# Mutating a nanobody against a nuclear transport factor 2 family protein

The target was a nuclear transport factor 2 family protein from Actinomycetota.

Target sequence: MAKEHPNVMIAREGFEAFEKGDMGWMDEHLSDDVVWHVGGNSKWAGAYEGKAKVLDMFVRQTQAMGSSPDVDIHDILGNDEHVVTLGTARATGPDGSSAEWKYVQVFHIKDGKAVEVWGMAENDAAVDPFLDRLPG

Starting nanobody, numbered sequentially rather than by an antibody scheme: QVQLQESGGGLVQPGGSLRLSCAASGTKLSPFFVGWYRQAPGKERELVASIILGYYAYYAESVEGRFTISRDNVKNTLYLQMNSLKPEDTAMYYCRDGNRLSWGQGTQVTVSS

The two are predicted to dock like this:
Amino acid sequence: MAKEHPNVMIAREGFEAFEKGDMGWMDEHLSDDVVWHVGGNSKWAGAYEGKAKVLDMFVRQTQAMGSSPDVDIHDILGNDEHVVTLGTARATGPDGSSAEWKYVQVFHIKDGKAVEVWGMAENDAAVDPFLDRLPG
Amino acid sequence: QVQLQESGGGLVQPGGSLRLSCAASGTKLSPFFVGWYRQAPGKERELVASIILGYYAYYAESVEGRFTISRDNVKNTLYLQMNSLKPEDTAMYYCRDGNRLSWGQGTQVTVSS
């Protein structure tokens, strides 16, 4: 049937690379000046400006959880300017606490690179307490 | 079902060295997160060292410069080389793999004169 939009294919490849622990996709497809918005009201929420700070945030979150991402992608939609991912995320912290939440992640794309990203949970109350419990 | 087996602990004098091993079986060690934690009596379990996303090594401030984490993907084993050991390093040490979220029995490290 019809091929997916190129930006959707790139995003799908990115999630596959991330599942394998390969951060090469982020290095190639995030702009140097990217701004990544973490939603909600946890201690992790806010804007992370610049590729280096975004990568540091992911590394620190991975350290805090001590676990691999557990994400089920429901759909990836997109066009020349945006990619939207819909999914369910699950996380477990080192103290055994856990959370599961539906999420939307929106990527603003320019010249094949994400220049701005918004991550939003369906219900912040389902995830913010878990995130606040993480060390660090 | 993955099994993690910690070993290499023991009693050592201050300034001494130990090498801890964490042998994984059943599945390969996670490319996302592998790490060593420790828990002293009456204290919370704390992250000591980790390898994140295949190549970012992290160390707690209290052990930086003295401990080295490494992994051997052929032997499917995680290591912690501990040098210049101090009494405050005394704890039960546990390894953790990002795809396995339960804790093992650990290996005891005791540093005393």
């Amino acid at each position: 049937m019809a091929k997916e939009h190129p930006n959707v294919m790139i995003a799908r490849e990115g999630f596959e690379a991330f599942e394998k622990g390969d951060m090469g996709w982020m290095d190639e497809h995030l702009s140097d000046d990217v701004v990544w918005h973490v939603g909600g009201n946890s201690k992790w929420a806010g804007a992370y400006e610049g590729k280096a700070k975004v990568l540091d945030m992911f590394v620190r979150q991975t350290q805090a959880m001590g676990s691999s991402p557990d994400v089920d992608i429901h759909d990836i939609l997109g066009n020349d300017e945006h990619v939207v991912t819909l999914g369910t995320a699950r996380a477990t912290g080192p103290d055994g606490s856990s959370a599961e939440w539906k999420y939307v992640q929106v990527f603003h794309i320019k010249d094949g690179k994400a220049v701005e990203v918004w991550g939003m949970a369906e219900n912040d109350a389902a995830v913010d307490p878990f995130l606040d419990r993480l060390p660090g | 079902q993955v099994q993690l087996q910690e070993s290499g602990g023991g009693l050592v004098q201050p300034g001494g060295s130990l090498r801890l091993s964490c042998a994984a079986s059943g599945t390969k060690l996670s490319p996302f997160f592998v790490g060593w934690y420790r828990q002293a009596p009456g204290k919370e379990r704390e992250l000591v060292a980790s390898i994140i996303l295949g190549y970012y090594a992290y160390y707690a401030e209290s052990v930086e410069g003295r401990f080295t984490i490494s992994r051997d993907n052929v032997k499917n084993t995680l290591y912690l080389q501990m040098n210049s050991l101090k009494p405050e390093d005394t704890a039960m040490y546990y390894c953790r793999d990002g795809n396995r979220l339960s804790w093992g029995q650990g290996t005891q490290v005791t540093v005393s004169s």

All structures and effects on binding were computed, not measured, with each outcome reflecting how a predicted interface was rated.

## Design 1

P31T+F32D+Y56F ranked worse than the starting nanobody, which remained the working design. Binder F32 had rested against target F18, E19, G21, S68 and P69, and the variant could not be placed reliably. Aspartate may have been repelled by target E19, although the accompanying mutations could also have contributed.

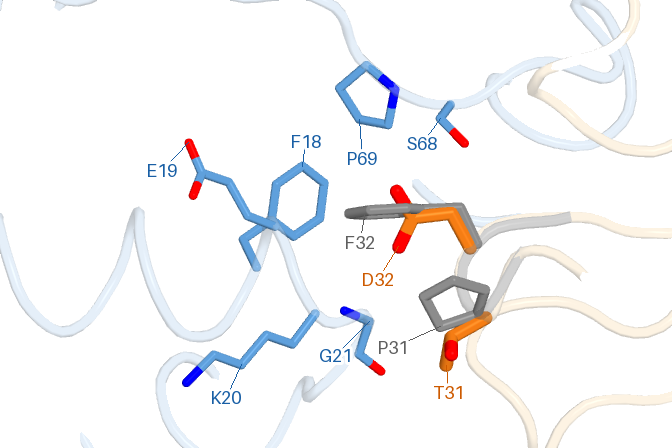
F32D and P31T overlaid on the earlier pose near target F18, E19 and K20, with old side chains gray, new ones orange and target residues blue. These views use one predicted model apiece and draw its polar contacts as dashes; some don't hold up in repeat predictions, and the text doesn't count them.

## Design 2

Predicted binding was much weaker with Y56N+G98F+L101I, and no dependable pose emerged. The backbone of binder G98 had hydrogen-bonded to target S68. Glycine lets backbones approach closely, so a phenylalanine ring plausibly crowded this spot.

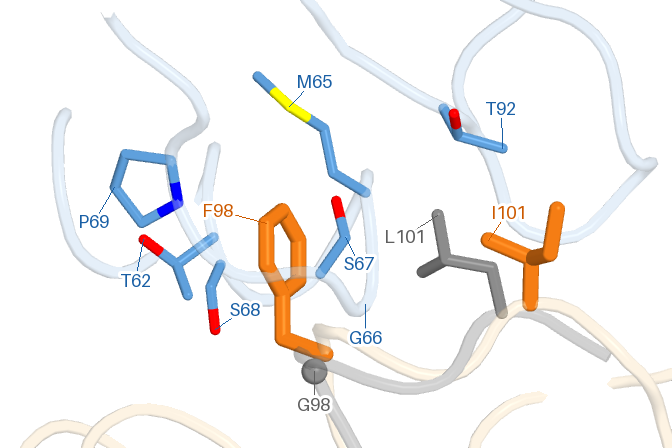
G98F and L101I on the earlier pose, near target S67, S68 and T92.

## Design 3

I52Y+Y55W+L101E ranked far worse. Binder I52 had nestled against target V59, T62 and Q63, where tyrosine may have been too bulky. The variant's placement was uncertain, so this remained an inference from the old contacts.

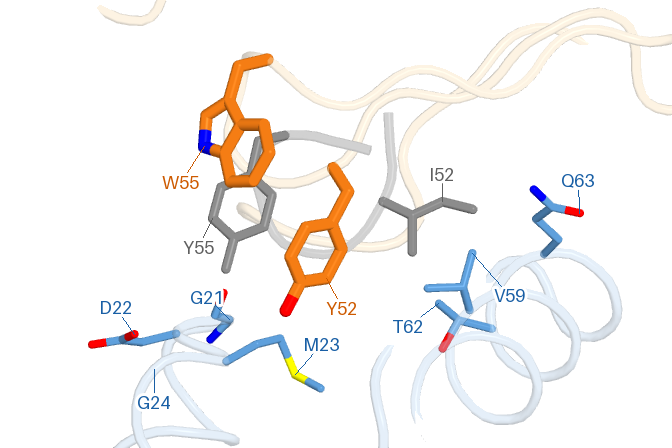
I52Y and Y55W superimposed on the earlier pose, beside target M23, V59 and T62.

## Design 4

F32Q+F33T+R96S greatly weakened predicted binding and left no convincing pose. Binder F33 had covered target T62, Q63 and G66, while binder R96 had hydrogen-bonded to the G66 backbone. Their shorter replacements probably could not reach as far.

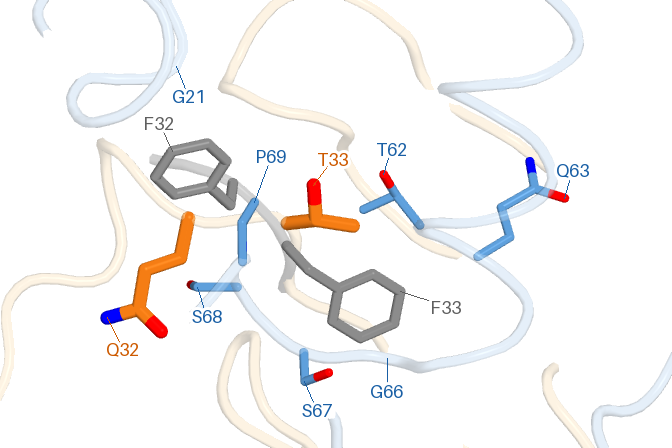
F32Q and F33T over the earlier pose, with target T62, Q63 and S68.

## Design 5

F32I+L53F+L101K ranked better and became the working design. Binder L53 had contacted only target M23, whereas F53 also reached target F18, G21, F58 and V59. A broader ring on this hydrophobic patch was a plausible, though unisolated, source of the gain. Binder I32 retained contact with target E19 and S68, and binder K101 stayed against target T92.

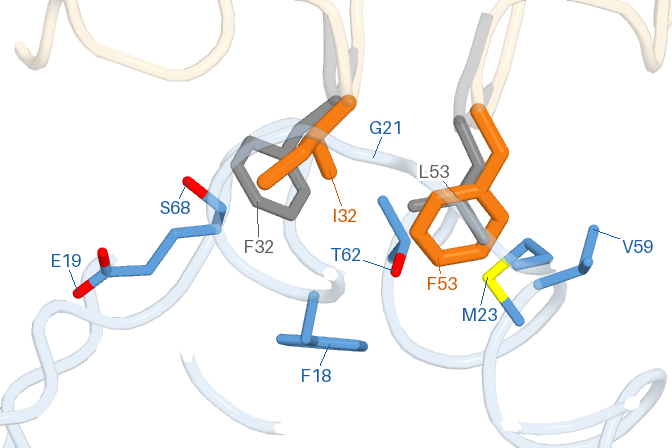
F32I and L53F among target F18, E19, M23, V59 and S68.

## Design 6

With F33S+R96F+G98L, the nanobody ranked far below the working design and had no trustworthy pose. The binder gave up its ring at 33, and a phenylalanine side chain at 96 could not donate arginine's hydrogen bond to target G66. Leucine may also have crowded target S68.

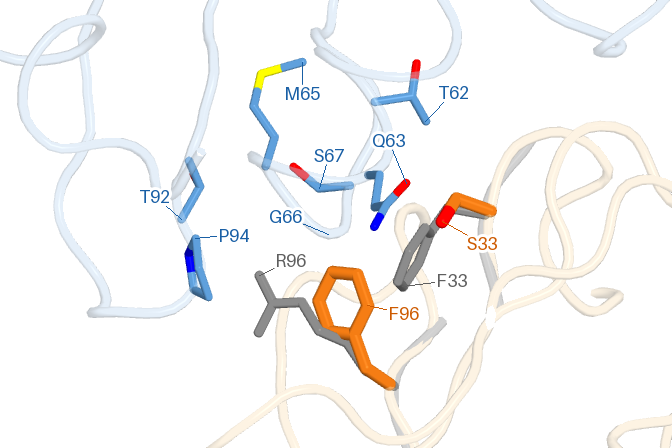
R96F and F33S laid onto the earlier pose, near target T62, G66 and T92.

## Design 7

P31Q+F53I+Y58G made predicted binding much weaker. The binder lost both the F53 ring from the hydrophobic patch and the Y58 ring that had leaned on target Q63. Reduced packing was a likely cause, though the new geometry was uncertain.

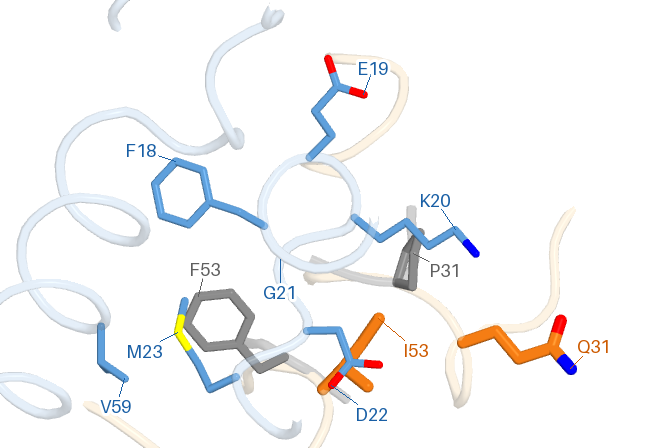
F53I and P31Q beside target F18, K20, M23 and V59.

## Design 8

I32M+I52W+N99D ranked far worse, without a reliable pose. Like tyrosine before it, tryptophan at binder position 52 may have been too large to fit against the target helix bearing V59, T62 and Q63.

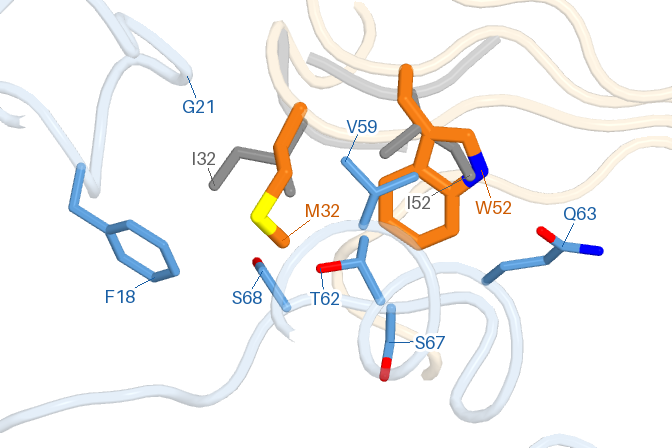
I52W and I32M on the earlier pose, facing target F18, V59, T62 and S68.

## Design 9

I52V+Y55E+Y58F strengthened predicted binding, and all three mutations were carried forward. Binder V52 still met target V59, T62 and Q63, and binder F58 met Q63 without tyrosine's hydroxyl. Binder Y55 had only grazed target M23, and E55 made no lasting contact. These similar contacts did not explain the gain.

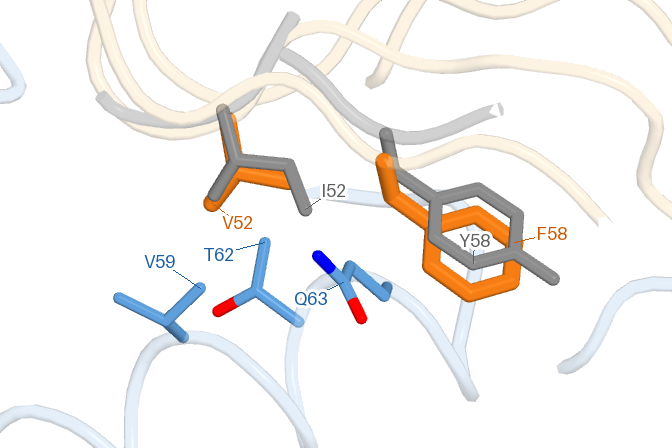
I52V and Y58F against target V59, T62 and Q63.

## Design 10

I32M+F53L+G98Q ranked far worse than the new working design and could not be positioned with confidence. Restoring leucine at binder position 53 probably sacrificed the ring's wider coverage, while glutamine at 98 added bulk where the binder backbone had met target S68.

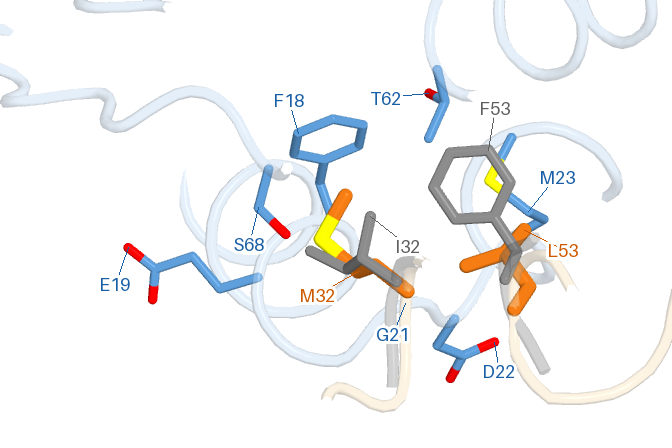
F53L and I32M overlaid on the earlier pose, near target F18, M23 and S68.

## Design 11

Predicted binding fell sharply with I32V+V52I+Y56I. Binder V32 only brushed its target neighbours, binder I56 scarcely reached target V59, and the backbone hydrogen bond between binder G98 and target S68 disappeared. Binder I52 kept its contacts, pointing to looser packing at 32 and 56 as the likelier cause.

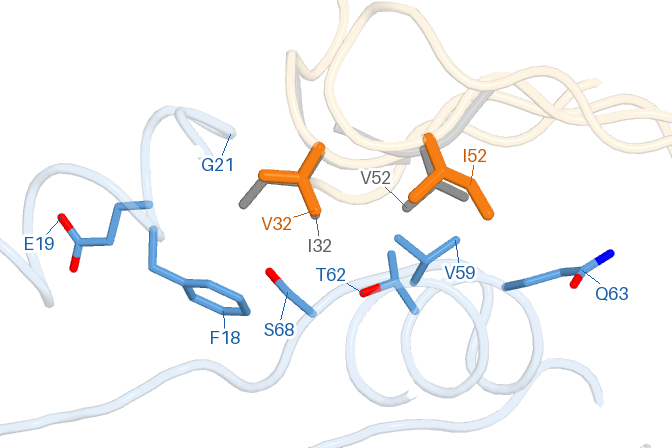
I32V and V52I with target E19, V59, T62 and S68.

## Design 12

F33Q+V52S+R96F ranked far worse, and its placement was unclear. Binder F33 and V52 had both presented nonpolar surfaces to target T62 and Q63, which polar replacements may have covered poorly. The arginine that bonded to target G66 was also gone.

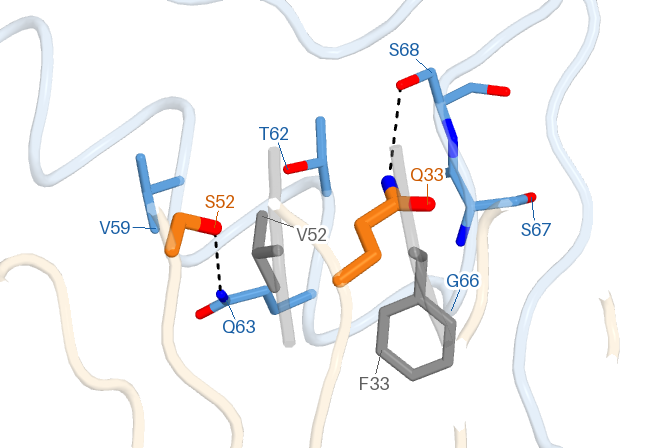
F33Q and V52S near target V59, T62, Q63 and G66.

## Design 13

S50D+V52H+R100Y gave much weaker predicted binding and no settled pose. Binder S50 had only skimmed target Q63, and binder R100 had lacked steady contact. Histidine may have fitted poorly in valine's place, though partly burying a charge at 50 could also have been costly.

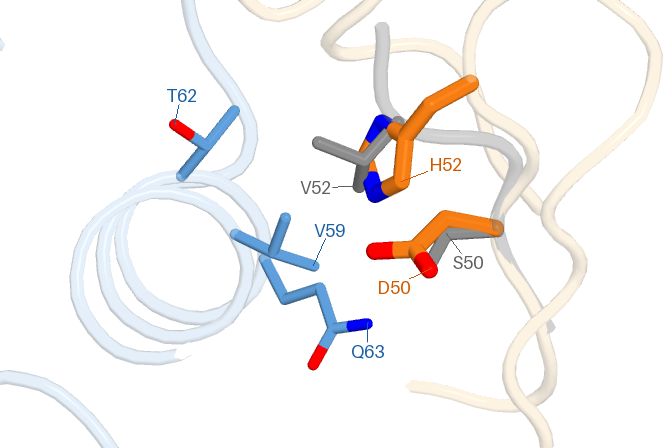
V52H and S50D over the earlier pose, beside target V59, T62 and Q63.

## Design 14

The nanobody carrying F33Q+S50Q+G98N ranked far worse. No reliable pose was available to explain why, but it repeated two suspect binder changes: removing the F33 ring and adding a side chain at G98, next to target S68.

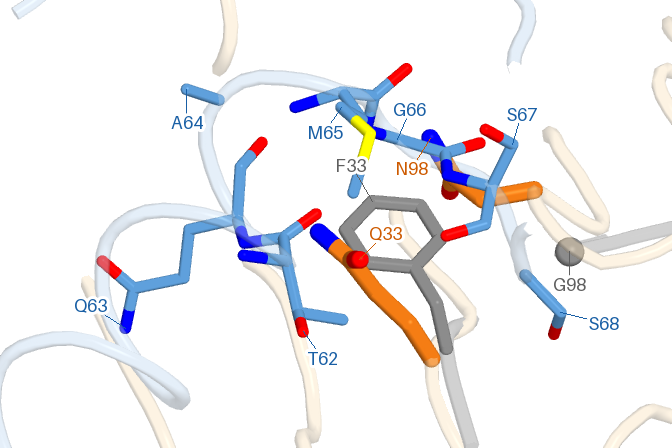
F33Q and G98N on the earlier pose, with target T62, G66 and S68.

## Design 15

F53Q+Y56F+R96G sharply weakened predicted binding. The nanobody adopted a different pose, with its Q53 on target K51, its F56 on target A52 and its G96 making no consistent contact. Losing both the hydrophobic ring and the arginine may have released it from its earlier position.

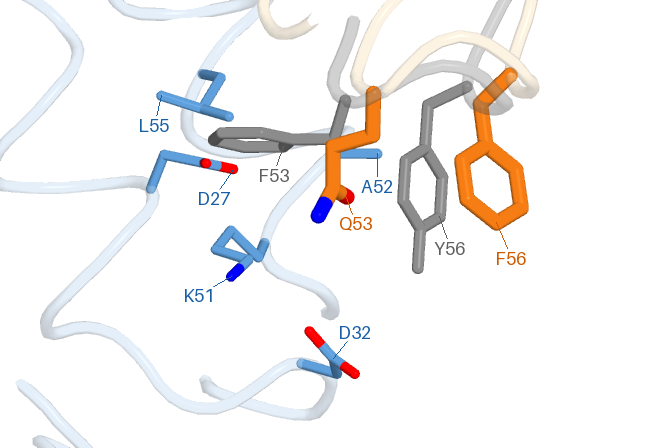
F53Q and Y56F near target K51, A52 and L55, with the old binder laid onto the new pose.

## Design 16

F33Y+Y56S+R96V ranked far worse and yielded no credible pose. Binder position 33 stayed aromatic, though its added hydroxyl may have been awkward. Serine offered less surface to target V59, and valine's side chain could not hydrogen-bond to target G66.

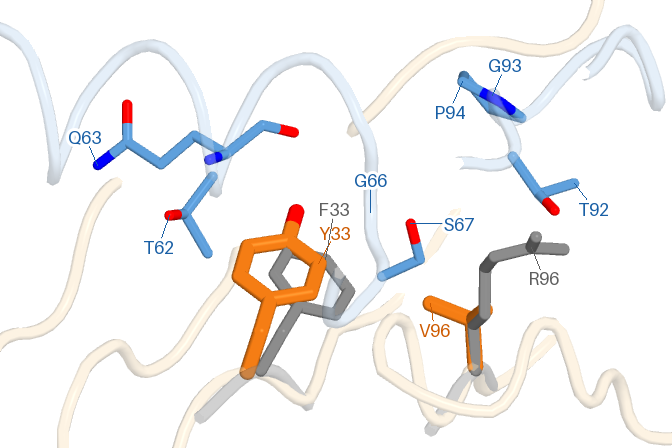
F33Y and R96V superimposed on the earlier pose, near target Q63, G66 and T92.

## Design 17

Predicted binding was stronger with K28I+N99K+R100T, which became the working design. None of these positions steadily touched the target before or after. However, binder K101 gained packing against target S67 and a salt bridge to target D70, while binder G98 lost its backbone hydrogen bond to target S68. The effect was presumably indirect, perhaps through a shift in CDR3, the binder loop containing G98 and K101.

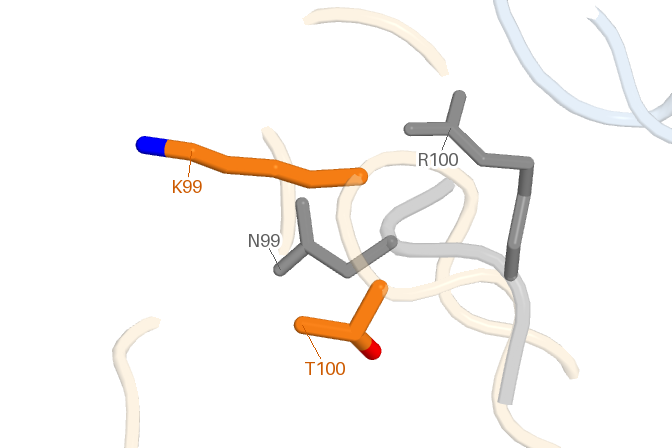
R100T and N99K, with the old binder laid onto the new pose and no target residue near enough to draw.

## Design 18

I32N+A57I+K101G ranked better and was kept. Binder I32 had rested on target E19, whereas N32 hydrogen-bonded to the target's F18 and G21 backbone and to S68. Asparagine's amide, both donor and acceptor, seemed well matched to these polar groups. Binder G101 gave up the salt bridge, binder R96 gained a hydrogen bond to target T92, and binder I57 made no steady contact. No single mutation could be credited.

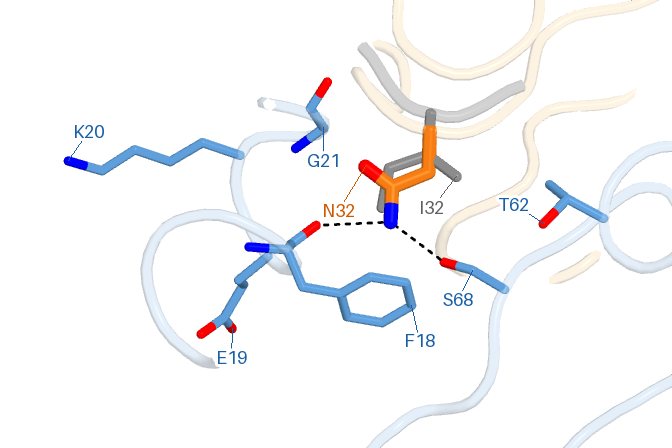
I32N among target F18, E19, G21 and S68.

## The final design

Design 18 was the best overall and ranked far better than the start, with a confidently predicted interface. It carried K28I+F32N+I52V+L53F+Y55E+A57I+Y58F+N99K+R100T+L101G, accumulated through designs 5, 9, 17 and 18.

Final sequence: QVQLQESGGGLVQPGGSLRLSCAASGTILSPNFVGWYRQAPGKERELVASIVFGEYIFYAESVEGRFTISRDNVKNTLYLQMNSLKPEDTAMYYCRDGKTGSWGQGTQVTVSS

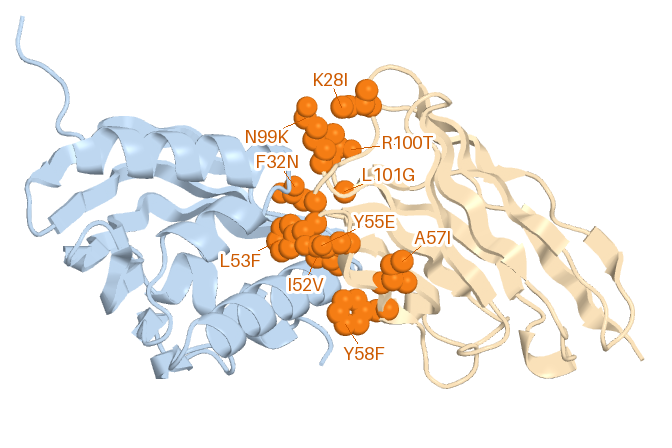
The final complex, with the target pale blue, the binder pale orange and side chains that differ from the start as orange spheres.

## What the predictions favored

Mutations always came in groups, so these preferences were inferred. The predictions favored a hydrophobic centre on the binder: F53 on the patch around target F18 and M23, F33 over target T62, Q63, G66 and S67, and a compact, branched valine or isoleucine at 52. Binder Y56 and F58 added aromatic packing against target V59 and Q63, respectively.

Around this centre, they favored side chains able to hydrogen-bond to the target backbone: a short asparagine at binder position 32 and a long arginine at 96. Binder P31 on target K20 and the unmutated framework completed the interface, with binder L47 on target Q63 and binder Y37 and W103 on target P94.

The binder changes to avoid were those seen only in worse-ranking designs: replacing F33, Y56 or R96, removing the ring at 53, putting bulky or polar residues at 52, or adding a side chain at G98. That glycine's small size appeared to matter more than its dispensable backbone bond. Peripheral positions such as 28, 55, 57 and 99 to 101 offered more room for change.